# Designing a minibinder against an anti-sigma factor antagonist

The target is an anti-sigma factor antagonist from Lentzea albidocapillata, possibly a single domain of the full protein.

Target sequence: MTSNPLFVVDREAVDGNLILRAAGEIDGDTVRLLDDAAAKAIESASALVVVDLTDVTFIGSTGLNELLAVTEDCRARDLTLVIAAPPGTVARRIVEISGLWDHLAVADSVSEAVSRRREHRP

Starting binder, 87 residues: SEEDKRTLIRVLYELLKLTGKKEPDNKEAMKSVRSAIEGVKKNASSEELLKLYREMKDVFKRTAKNSYVIKVHKIVARVLLFYIKNQ

Predicted structure:
């Protein structure tokens, strides 16, 4: 099985929103890279961090646990974490079958994630 | 689906590897995960898979000590149960 490692983490800052674009497989061997990127994003963001899983080809239970941990860390700092996982993607399916939908904030796209923040901003 | 089966097997192996790393002396927990993997690979009946699911949950509840192992186990158990219910 050939897959890209999780080293493509592209940061984009738009109006205080940090977008982390992951690609490849998130498992016990790569999850630290996500953790490191999320920690840096939390230090830089003013309101919203989006983790874009569109090009993720697998996310295991260690990756899902990390997303939960980052959600809690963001909440503690008055930041919001949103997971962009478009319908039909592998990451979307794995979140669905894991039963974690009610514990993660999931959007269909990065655009939707950003729109949610703008709607709730006074 | 066959994709869900592959995903389930991968997350079960992930739990086995993590448990071995964090709790190397917890042979009972590792055995319960290996049994679940074997059952899934062999296309065991829903009844047999449910039995393996309950055994794994019971073993981890009784024996697991590392908080990370416990959290990951709970996620894996949810995935296995979903698979059983959707056969």
């Amino acid at each position: 099985m050939t897959s890209n490692p999780l080293f493509v983490v592209d940061r984009e800052a738009v109006d205080g929103n940090l977008i982390l674009r992951a690609a490849g497989e998130i498992d016990g061997d790569t999850v630290r890279l996500l953790d490191d990127a999320a920690a840096k994003a939390i230090e830089s963001a003013s309101a919203l961090v989006v983790v874009d899983l569109t090009d993720v080809t697998f996310i295991g239970s260690t990756g899902l646990n990390e997303l939960l941990a980052v959600t809690e860390d963001c909440r503690a700092r008055d930041l919001t974490l949103v997971i962009a996982a478009p319908p039909g993607t592998v990451a979307r399916r794995i979140v669905e079958i894991s039963g974690l939908w009610d514990h993660l904030a999931v959007a269909d796209s990065v655009s939707e994630a950003v729109s949610r923040r703008r709607e709730h901003r006074p | 689906s066959e994709e869900d089966k592959r995903t389930l097997i991968r997350v079960l192996y992930e739990l086995l590897k993590l448990t071995g790393k964090k709790e190397p002396d917890n042979k009972e927990a590792m055995k319960s995960v290996r049994s679940a993997i074997e059952g899934v690979k062999k296309n065991a009946s829903s009844e047999e898979l449910l039995k393996l699911y309950r055994e794994m949950k019971d073993v981890f509840k009784r024996t697991a000590k590392n908080s990370y192992v416990i959290k990951v186990h709970k996620i894996v158990a949810r995935v296995l149960l979903f698979y059983i219910k959707n056969q």

The site on the target combines acidic loop residues (Glu25, Asp27, Asp29), a stretch from Phe58 to Asn65, and a largely hydrophobic patch around Ile94 and Ile97, flanked by Arg93. The binder meets it with helices 1 and 4. Each design alters the parent sequence, meaning the best one found so far, and is compared with it. All structures and outcomes here are computed, not measured, and real binding may differ.

## 1. Arg10Asn + Lys71Asp + Val79Lys

In binder helix 1, Arg10 forms a salt bridge with target Glu25 and lies against Phe58. In helix 4, Lys71 grazes target Asn65, and Val79 rests on target Ile97 and Ser98.

This variant should bind far less tightly than the parent sequence. The model cannot place it reliably. Losing a salt bridge and putting a charge against a hydrophobic patch are both plausible causes.

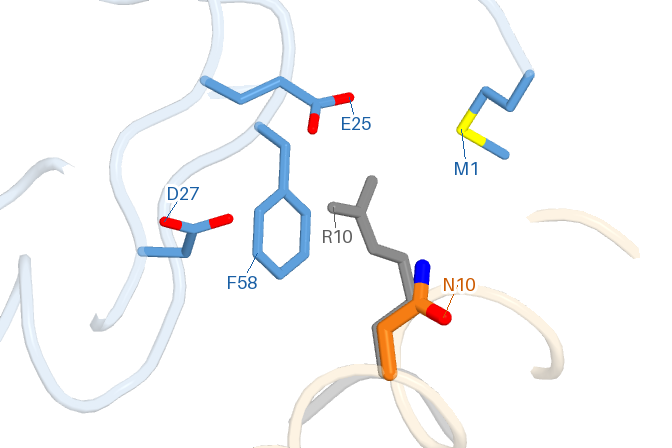
Arg10Asn laid onto the parent's pose near target Glu25, Asp27 and Phe58, with the old side chain gray, the new one orange and target residues blue. Here and below, any dashes link polar atoms that lie close in one sampled model; the discussion ignores those that don't recur across predictions.

## 2. Thr7Ile + Arg78Tyr

Thr7, in binder helix 1, contacts target Ile94 and Ile97. Arg78, in helix 4, hydrogen-bonds to the backbone of target Gly99.

The predicted call is enhanced binding, and this becomes the parent sequence. Ile7 keeps the same partners, Tyr78 lies across target Ile97, Ser98 and Gly99, and binder Lys71 settles against target Asn65. Both substitutions probably cover the hydrophobic patch better, though their contributions cannot be separated.

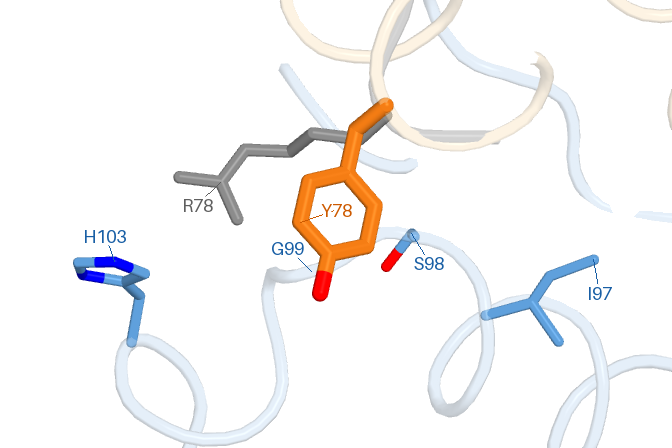
Arg78Tyr with target Ile97, Ser98 and Gly99.

## 3. Glu3His + Arg10Ile

Binder Glu3, early in helix 1, only brushes target Val90 and Arg93. Arg10 pairs with target Glu25 and leans on Phe58.

I'd call this a clear loser for predicted binding, far behind the parent. No dependable complex emerges. Isoleucine could suit an aromatic neighbor but cannot pair with a carboxylate, making position 10 the likelier culprit.

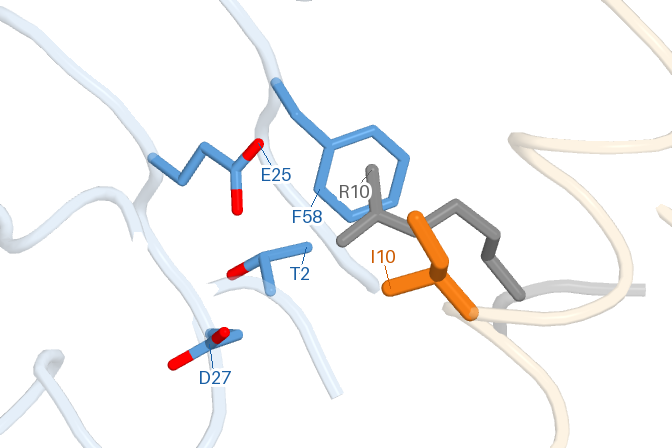
Arg10Ile with target Glu25, Asp27 and Phe58.

## 4. Ile7Leu + Val11Arg

Binder Ile7 sits on target Ile94 and Ile97. One turn along, Val11 lightly touches target Phe58, Gly60 and Ser61.

Against the parent sequence, the prediction is much weaker, with no trustworthy pose. A long, charged arginine may not fit so near the target's backbone, although leucine's different branching could also matter.

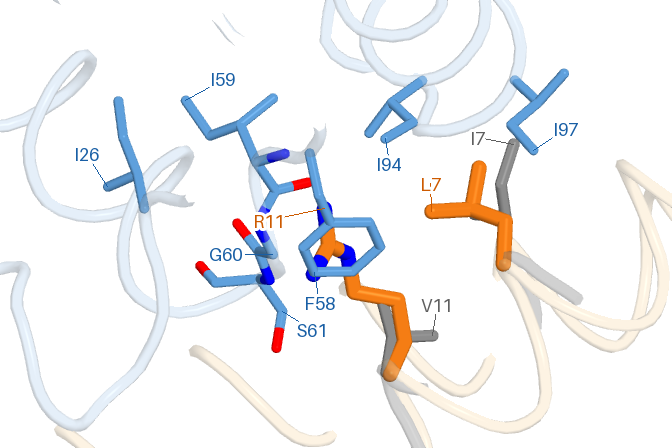
Val11Arg + Ile7Leu laid onto the parent's pose near target Phe58, Gly60, Ser61, Ile94 and Ile97.

## 5. Glu3Val + Lys71Ser

Binder Glu3 skims target Val90 and Arg93, while Lys71 rests against target Asn65.

These substitutions leave predicted affinity about the same, and the parent stays. Val3 makes no lasting contact, and Ser71 hydrogen-bonds to target Asn65. Neither original side chain seems essential.

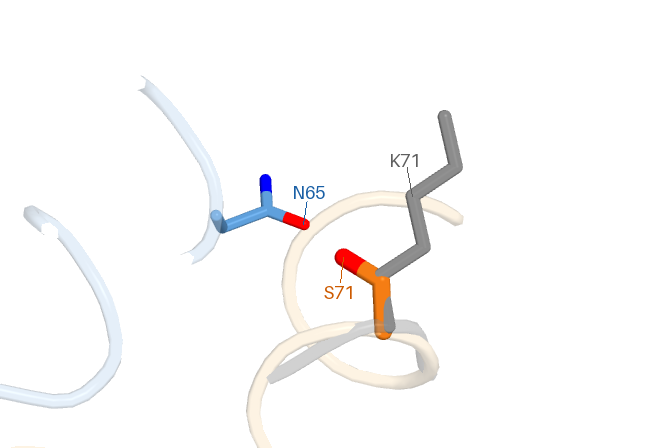
Lys71Ser with target Asn65.

## 6. Glu3Val + Glu14Val + Lys71Trp

Binder Glu3 and Lys71 again start beside target Arg93 and Asn65, respectively. Glu14, in helix 1, nestles against target Gly60 and Thr62, hydrogen-bonding to the backbone of Gly28, Ser61 and Thr62 and to the two hydroxyls.

Our model suggests that this combination severely hinders recognition, and it finds no reliable pose. Glu3Val is tolerated in design 5, so suspicion falls on the bulky Trp71 and especially Val14, whose side chain cannot hydrogen-bond.

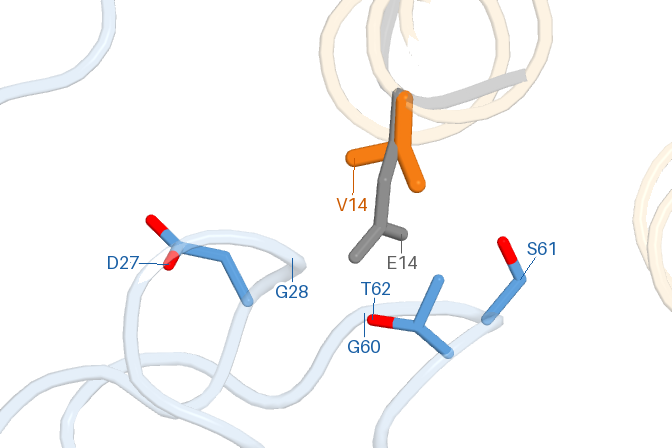
Glu14Val laid onto the parent's pose near target Gly28, Gly60, Ser61 and Thr62.

## 7. Arg10His + Tyr78Thr + Val79Leu

Binder Arg10 engages target Glu25 and Phe58. Tyr78 covers target Ile97 through Gly99, and Val79 meets Ile97 and Ser98.

The variant should bind much less tightly than the parent. His10 keeps target Phe58 but trades the salt bridge for a hydrogen bond to Asp27. Thr78 hardly reaches its partners, Leu79 keeps valine's contacts, and binder Lys71 leaves target Asn65. The shorter side chains at 10 and 78 probably account for the loss.

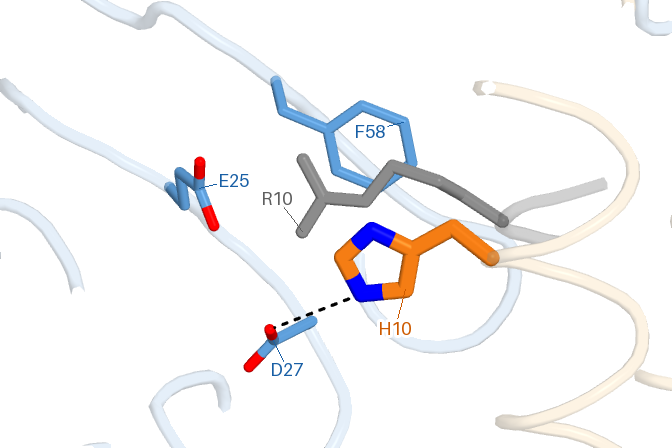
Arg10His with target Glu25, Asp27 and Phe58.

## 8. Ile7Met + Glu14Ala

Binder Ile7 contacts target Ile94 and Ile97, and Glu14 holds its hydrogen bonds to target Gly28, Ser61 and Thr62.

Here the predicted call is sharply reduced binding, with no convincing placement. Methionine remains hydrophobic, whereas alanine removes the carboxylate entirely. As in design 6, this implicates Glu14 without isolating it.

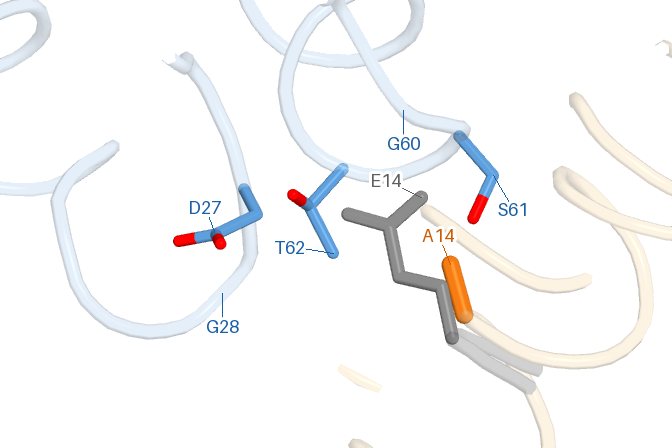
Glu14Ala with target Gly28, Gly60, Ser61 and Thr62.

## 9. Asp4Asn + Ile7Asp

In binder helix 1, Asp4 forms a salt bridge with target Arg93, and Ile7 lies on target Ile94 and Ile97.

I'd call this a loser for predicted binding. Asn4 touches target Arg93 and Ile97, while Asp7 takes over the salt bridge and keeps only Ile94 of the two isoleucines. Binder Tyr78 also loses target Ile97, and binder Ile75 shifts from target Ser61 and Leu100 toward Leu68. The relocated charge pair apparently cannot repay the lost hydrophobic cover.

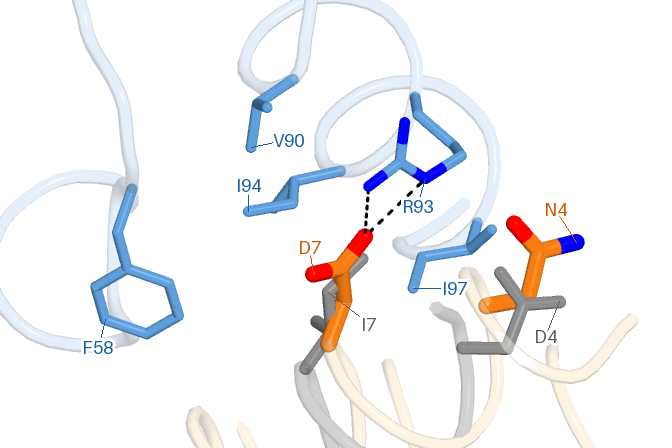
Ile7Asp + Asp4Asn with target Arg93, Ile94 and Ile97.

## 10. Tyr68Gln + Val76Leu

In binder helix 4, Tyr68 leans on target Thr62, and Val76 just reaches target Ser61.

Compared with the parent, predicted binding is far weaker. Gln68 makes only glancing contact with target Thr62. Yet Leu76 presses against target Ser61, and binder Val11 and Leu18 gain contact with target Phe58 and Thr62, respectively. The lost ring may matter, but the contacts do not explain so large a drop.

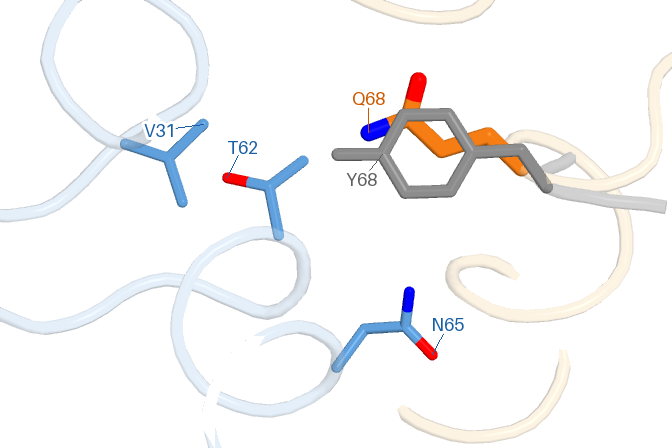
Tyr68Gln with target Val31, Thr62 and Asn65.

## 11. Ile7Ser + Arg10Glu + Val76Asp

Binder Ile7 covers target Ile94 and Ile97, Arg10 engages target Glu25 and Phe58, and Val76 grazes target Ser61.

These substitutions badly compromise predicted affinity. Ser7 scarcely reaches the hydrophobic patch, Glu10 keeps only Phe58, and binder Ile75 and Tyr78 lose hydrophobic contacts. New bonds from Asp76 to target Ser61 and from binder Glu3 to target Arg93 do not compensate. Reversing the charge beside acidic target residues is probably costly.

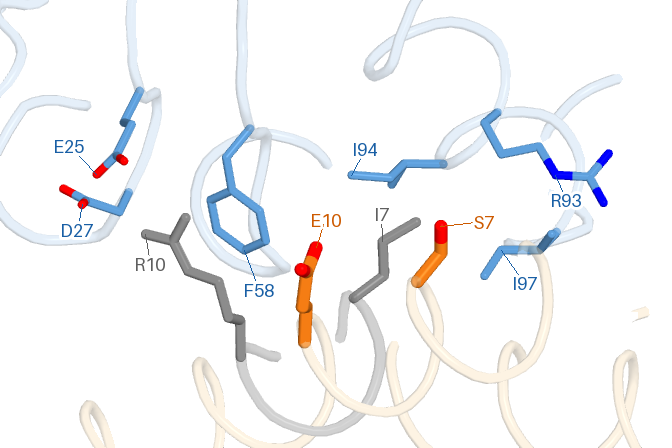
Ile7Ser + Arg10Glu with target Glu25, Phe58, Ile94 and Ile97.

## 12. Asp4Ile + Glu14Lys

Binder Asp4 pairs with target Arg93, and Glu14 hydrogen-bonds to target Gly28, Ser61 and Thr62.

Our model suggests that this pair greatly hinders recognition, leaving the pose unresolved. Lysine might seem suited to the nearby acidic loop, but it cannot accept hydrogen bonds from backbone amides as glutamate can. The lost salt bridge at position 4 may add to the damage.

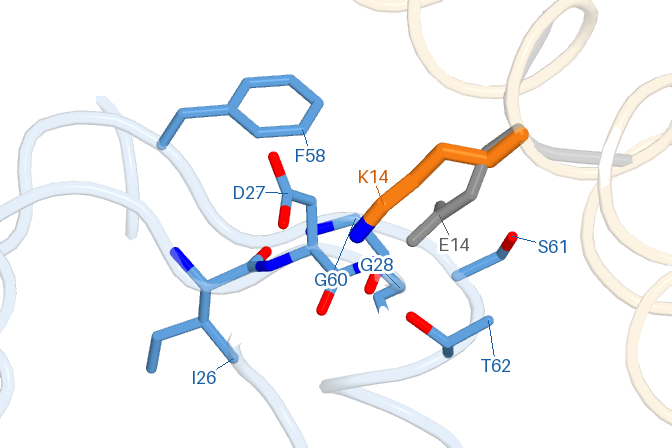
Glu14Lys laid onto the parent's pose near target Asp27, Gly28, Ser61 and Thr62.

## 13. Tyr68His + Phe82Leu

At opposite ends of binder helix 4's contact face, Tyr68 rests on target Thr62 and Phe82 on target Ile97.

This variant should bind far less tightly than the parent. His68 only skims target Thr62 and Asn65, while Leu82 retains Ile97. A loosened contact at position 68 recurs from design 10, suggesting that tyrosine's reach matters, though the smaller Leu82 may share the blame.

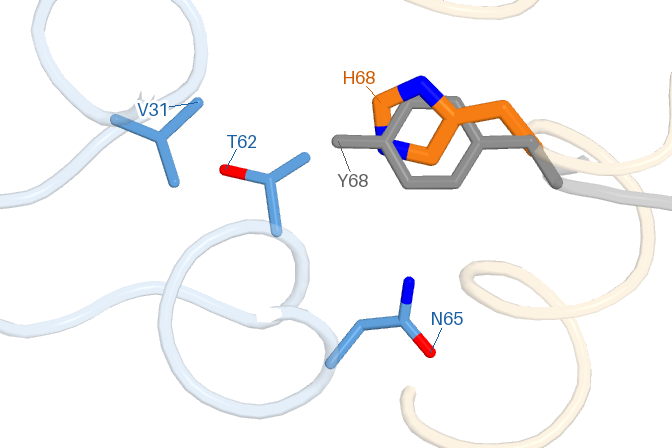
Tyr68His with target Val31, Thr62 and Asn65.

## 14. Asp4Glu + Ile7Val

Binder Asp4 bridges to target Arg93, and Ile7 sits on target Ile94 and Ile97.

The predicted call is essentially no change, so the parent stays. Val7 keeps both isoleucines. Glu4 touches target Ile97 instead of pairing with Arg93, and binder Glu3 takes over that salt bridge. Although binder Lys71 and Ile75 lose some contacts, the preserved charge pair and branched hydrophobic residue seem sufficient.

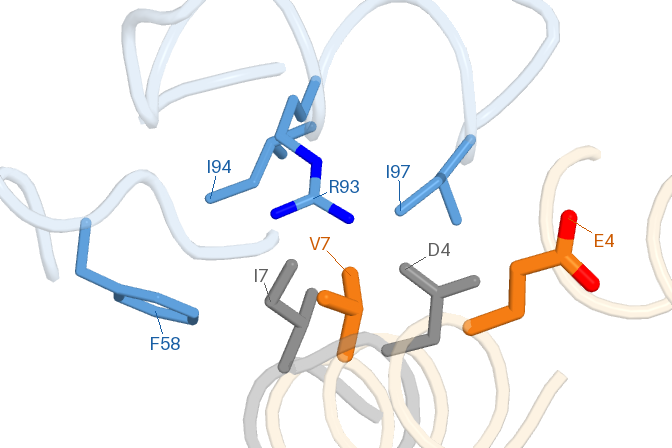
Ile7Val + Asp4Glu with target Arg93, Ile94 and Ile97.

## 15. Lys17Ile + Val79Trp + Phe82Trp

Lys17, in binder helix 1, forms a salt bridge with target Asp29. Val79 and Phe82 both contact target Ile97, and Val79 also meets Ser98.

I'd call this a heavy loser for predicted binding. Ile17 has no stable partner. Trp79 additionally reaches target Leu64 and Ile94, and Trp82 keeps Ile97, but binder Tyr78 loses target Ile97 and binder Glu14 loses its backbone bond to target Thr62. The large rings may crowd the interface, compounding the missing salt bridge.

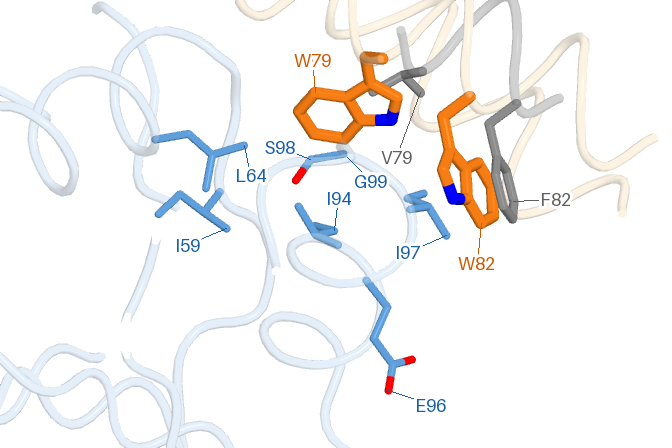
Val79Trp + Phe82Trp with target Leu64, Ile94, Ile97 and Ser98.

## 16. Glu3Leu + Arg54Asn + Val72Ile

Binder Glu3 brushes target Val90 and Arg93. Arg54, in helix 3, has no consistent target contact, and Val72, in helix 4, touches target Thr62.

Against the parent, predicted binding is stronger, and this becomes the new parent sequence. Leu3 lies against target Val90 and Arg93, Ile72 spans target Ser61, Thr62 and Asn65, and Asn54 stays out of the interface. Binder Lys71 and Ile75 lose target Asn65 and Leu64, respectively. The added nonpolar contact at 3 and 72 plausibly outweighs those losses.

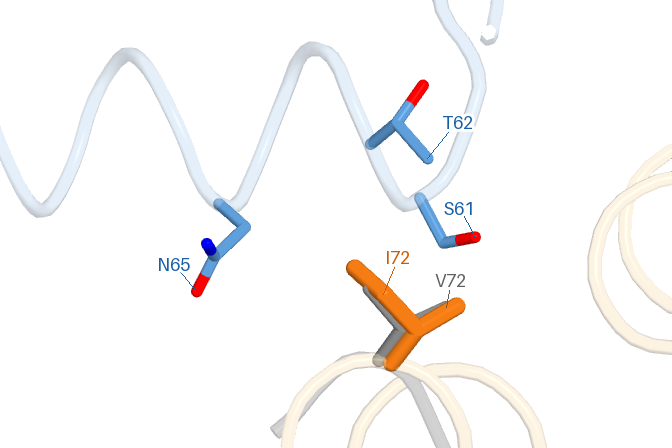
Val72Ile with target Ser61, Thr62 and Asn65.

## 17. Arg10Asn + Tyr78His

Binder Arg10 still engages target Glu25 and Phe58, and Tyr78 covers target Ile97 through Gly99.

This pair severely compromises predicted affinity. Asn10 retains Phe58 but loses the salt bridge. His78 keeps Ser98 and Gly99 and hydrogen-bonds to the Gly99 backbone, yet gives up Ile97. Binder Leu3 also slips off target Val90. As in design 7, lost charge pairing and reduced hydrophobic cover are the likely causes.

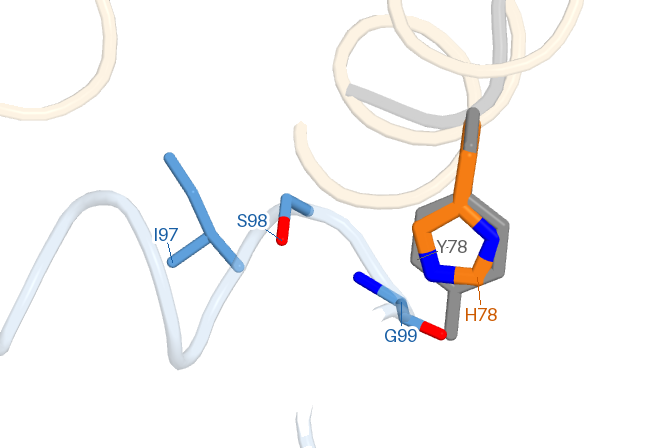
Tyr78His with target Ile97, Ser98 and Gly99.

## 18. Val11Gln + Val79Ile

Binder Val11 only grazes target Phe58, Gly60 and Ser61. In this parent, Val79 contacts target Ile97 alone.

Our model suggests that this pair enhances recognition, and it is carried forward. Gln11 lies against target Phe58 and Gly60, hydrogen-bonding to the backbone of Ile59 and Ser61 and to the Ser61 hydroxyl. Ile79 reaches target Ile97 and Ser98. Binder Glu14 loses a bond to target Ser61 and nears the like-charged Asp27, while binder Ile7 replaces Leu3 on target Val90. A neutral amide probably suits this exposed backbone better than the arginine of design 4, though Ile79 may also contribute.

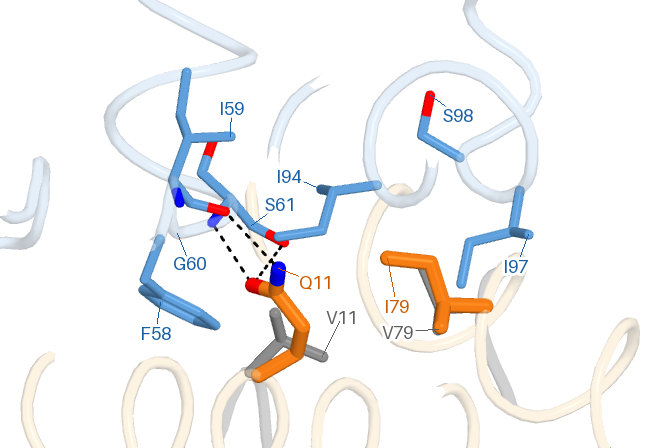
Val11Gln + Val79Ile with target Phe58, Ile59, Gly60, Ser61, Ile97 and Ser98.

## What this target wants from a binder

Design 18 is the best overall, predicted to bind far better than the start and with a confidently modelled interface. It carries Glu3Leu + Thr7Ile + Val11Gln + Arg54Asn + Val72Ile + Arg78Tyr + Val79Ile.

Final sequence: SELDKRILIRQLYELLKLTGKKEPDNKEAMKSVRSAIEGVKKNASSEELLKLYNEMKDVFKRTAKNSYVIKIHKIVAYILLFYIKNQ

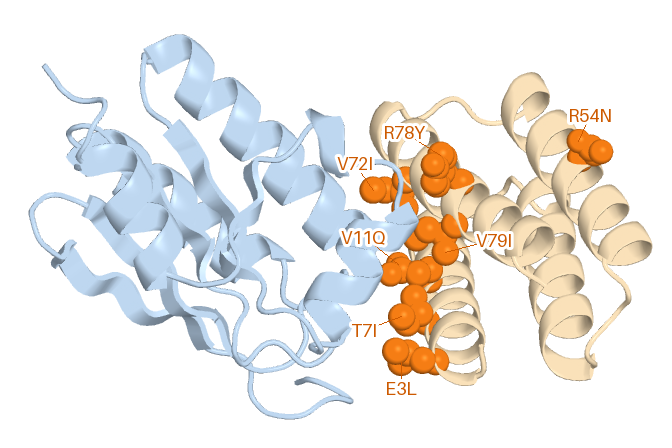
The final complex, with the target pale blue, the binder pale orange and side chains that differ from the start as orange spheres.

On binder helix 1, the predictions favor Arg10 and Lys17 opposite target Glu25 and Asp29, an acid near target Arg93, and isoleucine or valine at position 7 over target Ile94 and Ile97. They also favor binder Gln11 and Glu14 as hydrogen-bond partners for the target backbone around Gly28 and Ile59 to Ser61. Every design that replaces Arg10 or Glu14 fares far worse, though always alongside other substitutions.

On helix 4, they favor Tyr68, Ile72 and Ile75 against the target's Ser61, Thr62 and Asn65, with Tyr78, Ile79 and Phe82 around target Ile97. Binder positions 3 and 71 appear more forgiving. The predictions argue against removing the basic residues that face the acidic loop, putting charges on the hydrophobic patch, shrinking the aromatic side chains, or crowding the interface with tryptophan.